Researcher: The site features a tyrosine on an exposed strand, with a proline-rich stretch of loop nearby. The target is a CarD-like/TRCF RNAP-interacting domain-containing protein from Paenibacillus.

Target sequence: MFAVNEYVIYGSNGVCQIKDICTPPGVEGDRKYYLLNPIYLKGTTIYTPIDNIKVIMRSIISREESERLISRIPSIDVTWISNDKAREASCKQAIGTGDTVEWIKVIKAMLHKKREQNGLGKKLRQSDERLLSSASENLHGELAIALDIPKEEVEEYIENRIGQYE

Starting 72-residue minibinder: EEDDVRRLTRRERRQLYRLVRRAKRIFRRRRRRGDDGDRRVRFEARDRNGTVTLRVEMYDFGDGNYTIIITR

Predicted complex (target, then binder):
Amino acid sequence: MFAVNEYVIYGSNGVCQIKDICTPPGVEGDRKYYLLNPIYLKGTTIYTPIDNIKVIMRSIISREESERLISRIPSIDVTWISNDKAREASCKQAIGTGDTVEWIKVIKAMLHKKREQNGLGKKLRQSDERLLSSASENLHGELAIALDIPKEEVEEYIENRIGQYE
Amino acid sequence: EEDDVRRLTRRERRQLYRLVRRAKRIFRRRRRRGDDGDRRVRFEARDRNGTVTLRVEMYDFGDGNYTIIITR
């Protein structure tokens, strides 16, 4: 059970803040929902049942957990899935787990491939670029809240501690 | 930062009420047919000029519960 004003990760939507526990318009009776506002998506409101087990929902990590996570990034091993459809499905699943290590795996794999492709005068596929962006937005958004820094400063923060994501 | 997360206006709440009820009928019909391949419905509410004022996406978990995503 999460409290009003708590920050949470909600599936692939990233960092949200709980604004209310209520019954949405048009929903019958006294069924209770979390009202979530994604922090980085202005104008979006999400109602999700408080007893929802279909979409992962968790508290954001602490500052201490964030520092430990950043220090682990270099040691997180990644592999490239060569089949385009299988890779997309795997990355979408990883992003939807809400697990920061899984997000980092997506980010590292895509950045490694992007550098390799750039060296050959090629670009990352658009679908892969969208997955990289989605995982990066979620990770940087969570770390921004946990570290109490602007989201746009998170990448530099990480680089100062470990170098590039590599 | 100082922007309050704005609650839905009374007009938006009325629009949402109608769209949620409509979505529930669609999901019930799909369940009766055994058609659970498409668990989402998407609606747009428009003003008198045809401008979209509210987008609503609902996702059916299959047990009478829904996720409702509203974009203004």

Modeller: All structures and outcomes here are computed, and none has been checked by experiment. Each mutant is compared with the template, the best binder design so far.

Researcher: L16F comes with R72K. The binder's Leu16, in its first helix, packs on target Pro25, and Arg72, at its tail, bonds backbone to backbone with target Gly43. Does the mutant attach better?

Modeller: No, it is predicted to attach far less well. Lys72 keeps the bond, but Phe16 only grazes Pro25, and binder Arg13 and Val20 lose their hold on that loop. Poorer helix seating may be responsible, though neither mutation is isolated.

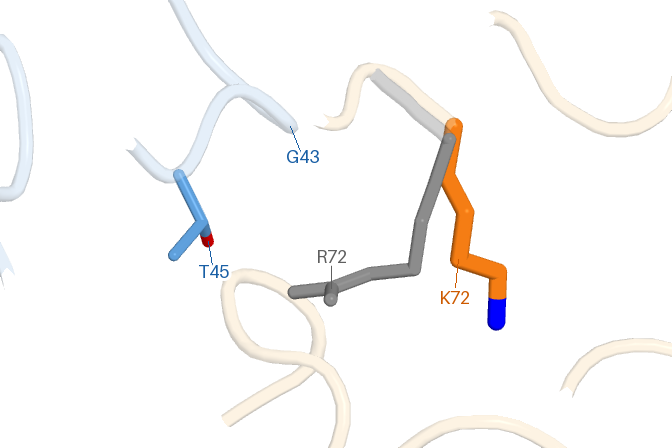
R72K beside target Gly43 and Thr45, with the old side chain gray, the new one orange and target residues blue. In every panel, a dashed line is a polar contact in that particular model; the text counts only contacts that most of the models share.

Researcher: Take I68V with T71Q, both in the binder's third strand. Ile68 pairs its backbone with target Tyr47 and packs against that residue and Pro24, while Thr71 brushes target Gly43 and Thr44. Is binding tightened or loosened?

Modeller: Greatly loosened, by the prediction. Gln71 gains hydrogen bonds to target Thr44 and the Lys42 backbone, but Val68, one carbon shorter, no longer reaches Pro24. That lost nonpolar contact is a plausible cause.

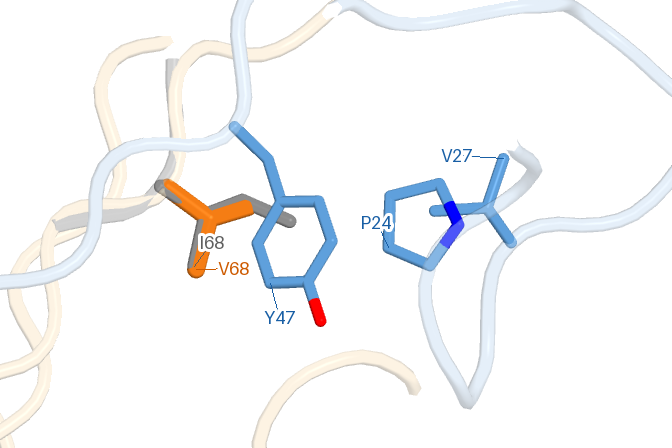
I68V with target Pro24, Val27 and Tyr47.

Researcher: In N65E with I70V, the binder's loop residue Asn65 starts against target Pro49, and strand residue Ile70 pairs with target Thr45 and leans on Tyr47. Tighter or looser?

Modeller: Predicted tighter, so this becomes the template. Val70 keeps both contacts. Glu65 stays on Pro49 and forms a salt bridge with target Arg31, though it lies near the like-charged Asp51. Offering Arg31 a negative charge may help, but the credit cannot be divided between the mutations.

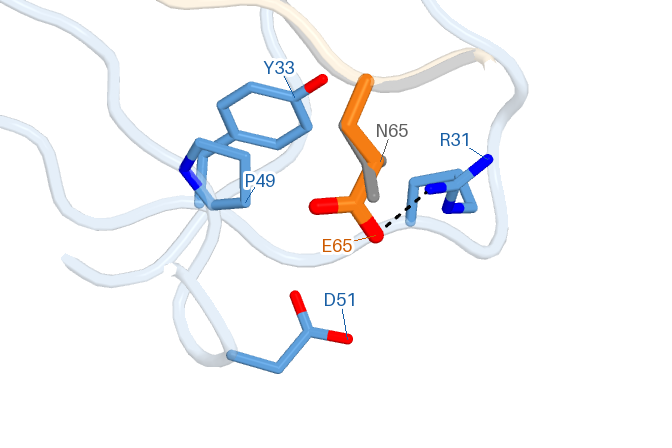
N65E with target Arg31, Tyr33, Pro49 and Asp51.

Researcher: R13L and R72Y alter the helix's Arg13, which rests on target Pro25, and Arg72, bonded to target Gly43. Is that a downgrade?

Modeller: Yes, a predicted downgrade. Tyr72 keeps the bond and adds packing, Leu13 hardly meets Pro25, and binder Arg6 lets go of target Asn37, Pro38 and Thr44. These changes do not single out a cause.

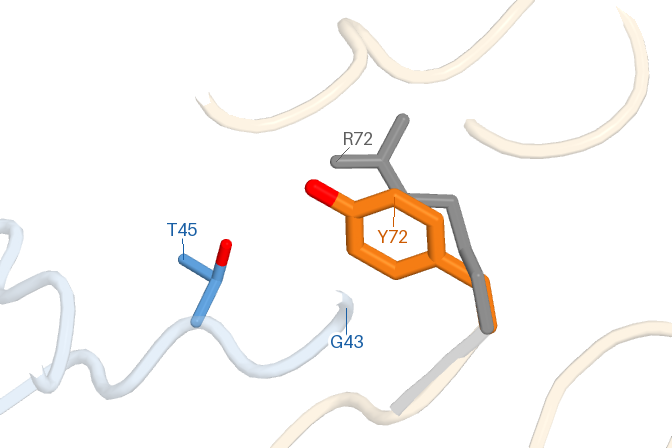
R72Y with target Gly43 and Thr45.

Researcher: L16Y is paired with F61Y. Leu16 sits on target Pro25, and the binder's loop residue Phe61 covers target Pro49, Lys54 and Val55. Is attachment any better?

Modeller: No, it is modelled as about the same. The binder shifts position, with Tyr16 hydrogen-bonding to the Pro25 backbone and Tyr61 to target Asn52, while the Val55 contact goes. Gains may offset losses, and an aromatic ring at 16 is evidently not excluded.

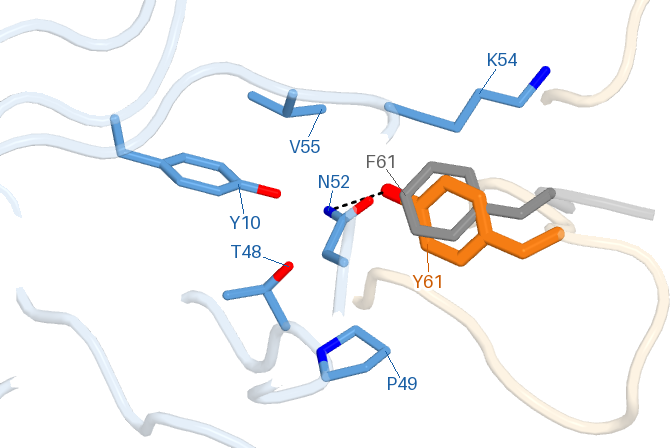
F61Y with target Tyr10, Thr48, Pro49, Asn52, Lys54 and Val55.

Researcher: What about R6A with I69T? Arg6, in a binder loop, touches target Asn37 and bonds to the Pro38 and Thr44 backbones, close to the positive Lys42. Strand residue Ile69 lies on target Ile46. Does binding tighten or loosen?

Modeller: Seemingly neither, in the model. Ala6 makes a backbone bond to target Thr45, and Thr69 scarcely touches Ile46. Either the lost contacts matter little, or relief of repulsion from Lys42 compensates.

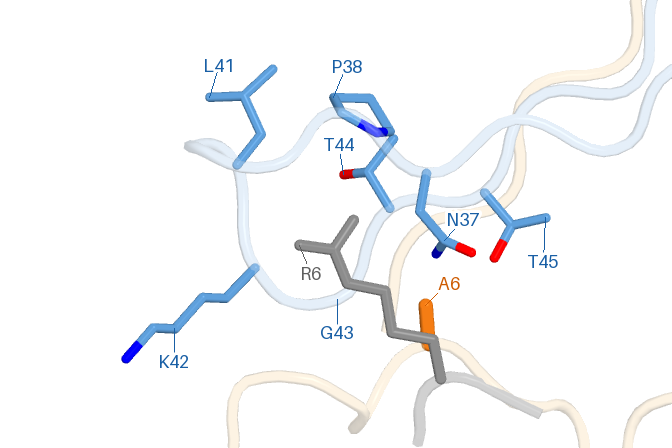
R6A with target Asn37, Pro38 and Leu41 through Thr45.

Researcher: Y17N and V20T both fall in the binder's helix, where Tyr17 lies over target Pro25 and Gly26, and Val20 over Gly26. Is this mutant tighter or looser?

Modeller: Far looser, as computed. Both new residues still pack there, and Asn17 bonds to the Gly26 backbone and Thr20 to that of Pro25. Polar groups must shed water to bind, and these bonds may not repay that cost.

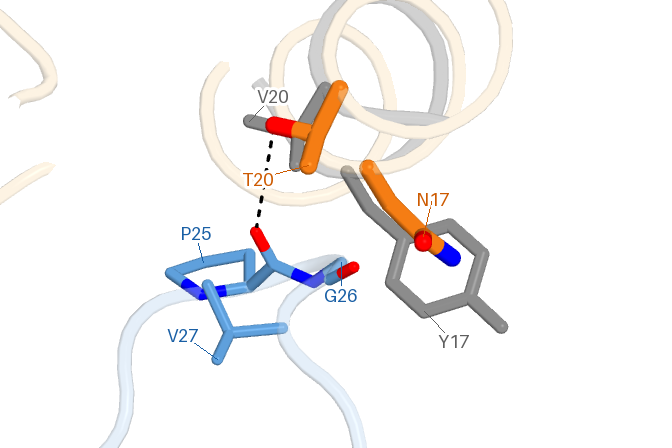
V20T and Y17N with target Pro25, Gly26 and Val27.

Researcher: Y17K alone replaces that ring over target Pro25 and Gly26. Should it count as a downgrade?

Modeller: No, a predicted lateral move. Lys17 packs on both residues, presumably through its carbon chain. The ring appears dispensable, which casts some suspicion on V20T in the previous mutant.

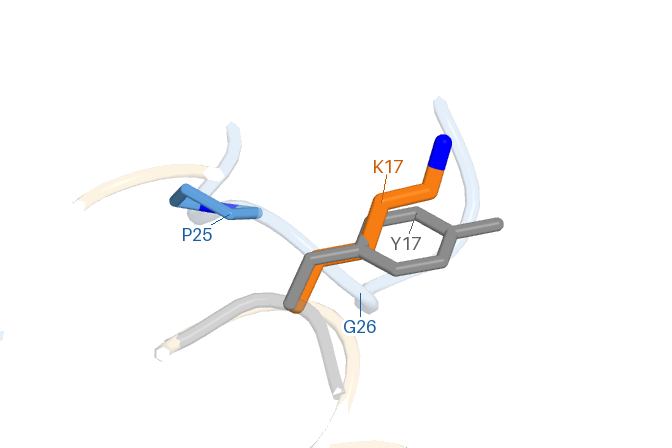
Y17K with target Pro25 and Gly26.

Researcher: E65G removes the binder glutamate that packs on target Pro49 and bridges to Arg31, near Asp51. Does it attach better?

Modeller: Yes, it is predicted to attach better, and it becomes the template. Gly65 makes little contact, but binder Asp63 takes over the salt bridge to Arg31 and adds a backbone bond. Glycine probably lets the loop settle so that Arg31 keeps an acidic partner without the repulsion from Asp51.

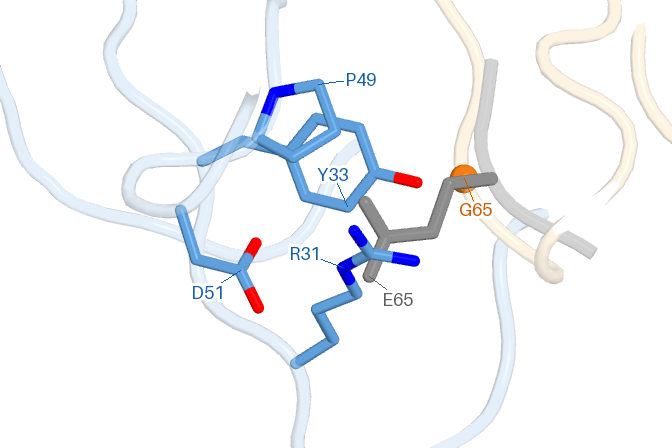
E65G with target Arg31, Tyr33, Pro49 and Asp51.

Researcher: V70T changes the strand residue whose backbone pairs with target Thr45. Tightened or loosened?

Modeller: Neither, by the look of the prediction. Thr70 keeps the pairing, although binder Thr67 and Thr71 lose hydrogen bonds to target Thr48 and Thr44. Threonine is branched like valine and suits a strand, which may be enough here. Val70 stays.

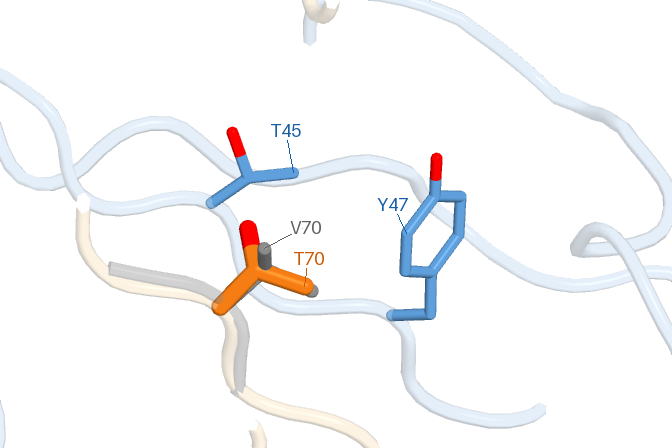
V70T with target Thr45 and Tyr47.

Researcher: Consider R6K with R21K. Binder Arg6 now touches target Asn37 and bonds to the Pro38 and Ile39 backbones, while the helix's Arg21 forms a salt bridge with target Glu28. A tighter binder or a looser one?

Modeller: Neither; predicted affinity matches the template. Lys6 finds no lasting partner, again suggesting that Arg6 is optional. Lys21 keeps the bridge and packs on target Gly26.

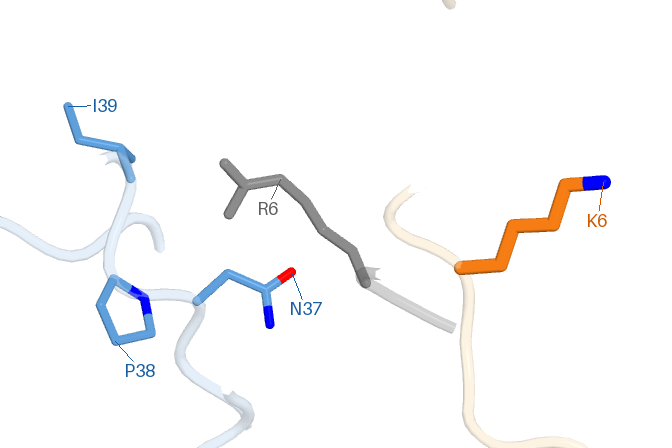
R6K with target Asn37, Pro38 and Ile39.

Researcher: Is R21K by itself, at that bridge to target Glu28, a downgrade?

Modeller: No, it is computed to be essentially level. Lys21 again meets Glu28 and Gly26, so either positive side chain seems to serve. The template keeps Arg21.

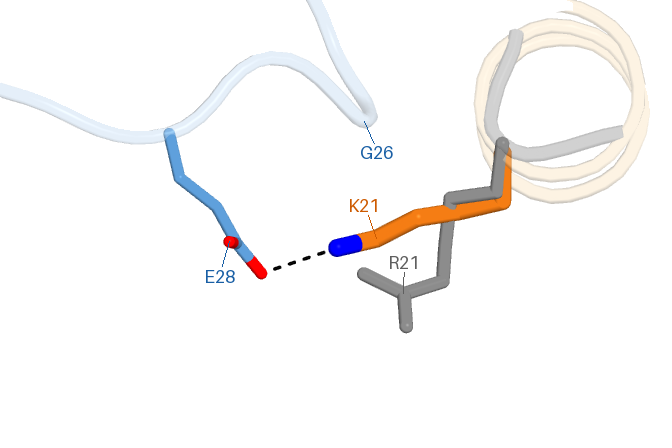
R21K with target Gly26 and Glu28.

Researcher: T67L replaces a binder strand residue that packs on target Tyr10 and hydrogen-bonds to both Tyr10 and Thr48. Does attachment improve?

Modeller: No, the prediction is about as before. Leu67 cannot make those side-chain bonds but still packs on Tyr10, so nonpolar contact may be an adequate substitute.

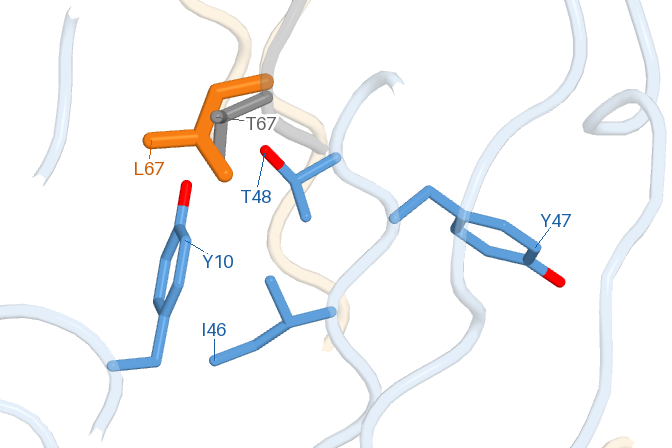
T67L with target Tyr10, Ile46, Tyr47 and Thr48.

Researcher: L16M comes with I68V. Binder Leu16 now touches target Pro25 and Tyr47, and Ile68 spans target Pro24 and Tyr47. Is binding tightened or loosened?

Modeller: Loosened, according to the model. Met16 keeps its contacts and reaches Pro24, while Val68 again falls short of that proline. Both mutants carrying I68V lose ground, which points to isoleucine's extra carbon, although I68V never appears alone.

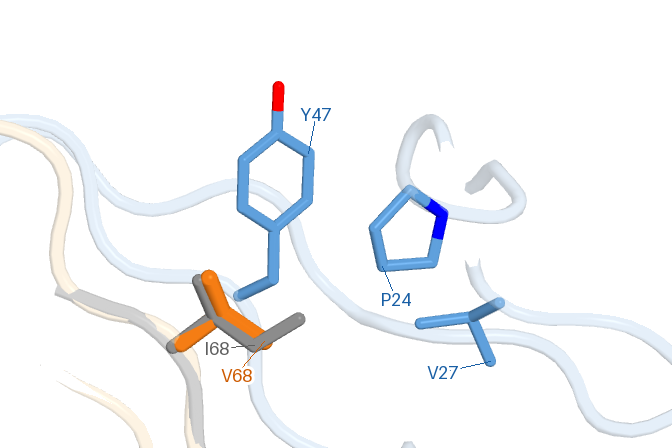
I68V with target Pro24, Val27 and Tyr47.

Researcher: R72A trims the binder's terminal arginine, which packs on target Gly43 and bonds to its backbone. Tighter or looser?

Modeller: Neither, in predicted affinity. Ala72 loses the packing and keeps the bond, as lysine and tyrosine also keep it. The position seems to work through its backbone, hinting that the earlier losses came from L16F and R13L, though that is unproven.

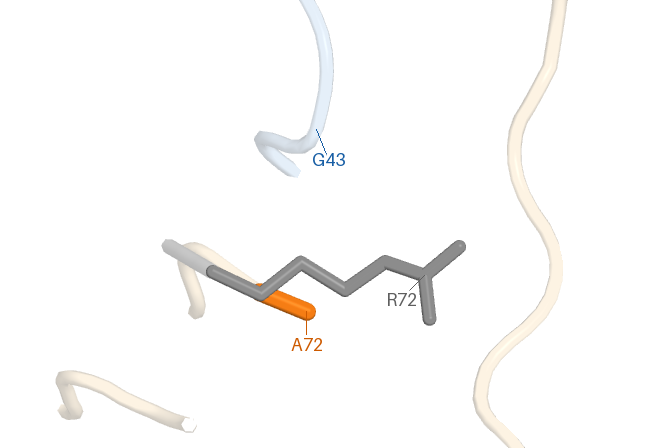
R72A with target Gly43.

Researcher: Y17S puts serine in place of the binder tyrosine covering target Pro25 and Gly26. Is it a downgrade?

Modeller: No, the model makes it a lateral move. Ser17 touches Pro25 and bonds to the Gly26 backbone, much as Asn17 does. With a small polar residue tolerated here, V20T is the likelier cause of that pair's large loss.

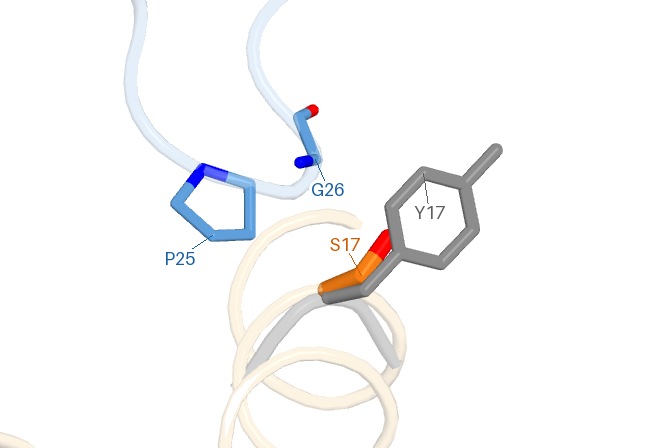
Y17S with target Pro25 and Gly26.

Researcher: Which design comes out best?

Modeller: The template carrying I70V and glycine at 65, reached through N65E and then E65G. It is predicted to bind far better than the start, with a confidently modelled interface.

Final sequence: EEDDVRRLTRRERRQLYRLVRRAKRIFRRRRRRGDDGDRRVRFEARDRNGTVTLRVEMYDFGDGGYTIIVTR

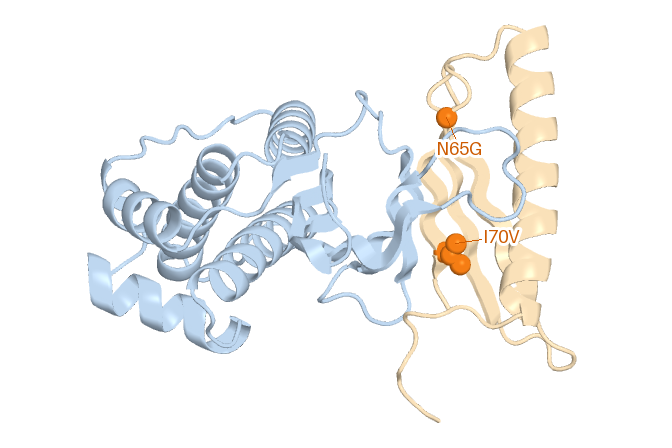
The final complex, with the target pale blue, the binder pale orange and side chains that differ from the start as orange spheres.

Researcher: What does this target want from a binder?

Modeller: The predictions favor a strand whose positions 68, 70 and 72 pair their backbones with target Tyr47, Thr45 and Gly43. Isoleucine at 68 reaches Pro24, valine or threonine serves at 70, and 72 needs no long side chain. Along the helix, they favor Leu16 and Val20 against the target's Pro25 and Gly26, and the design retains a positive residue at 21 facing Glu28. In the loop, they favor glycine at 65, with Asp63 meeting target Arg31 and an aromatic residue at 61 over Pro49. Binder positions 6, 17 and 67 look tolerant.

They argue against an acid at 65 beside target Asp51 when glycine is available. More tentatively, since these mutations come only in pairs, they disfavor shortening Ile68, making Val20 polar, and substitutions that pull the helix off Pro25. Extra hydrogen bonds do not reliably make up for such changes.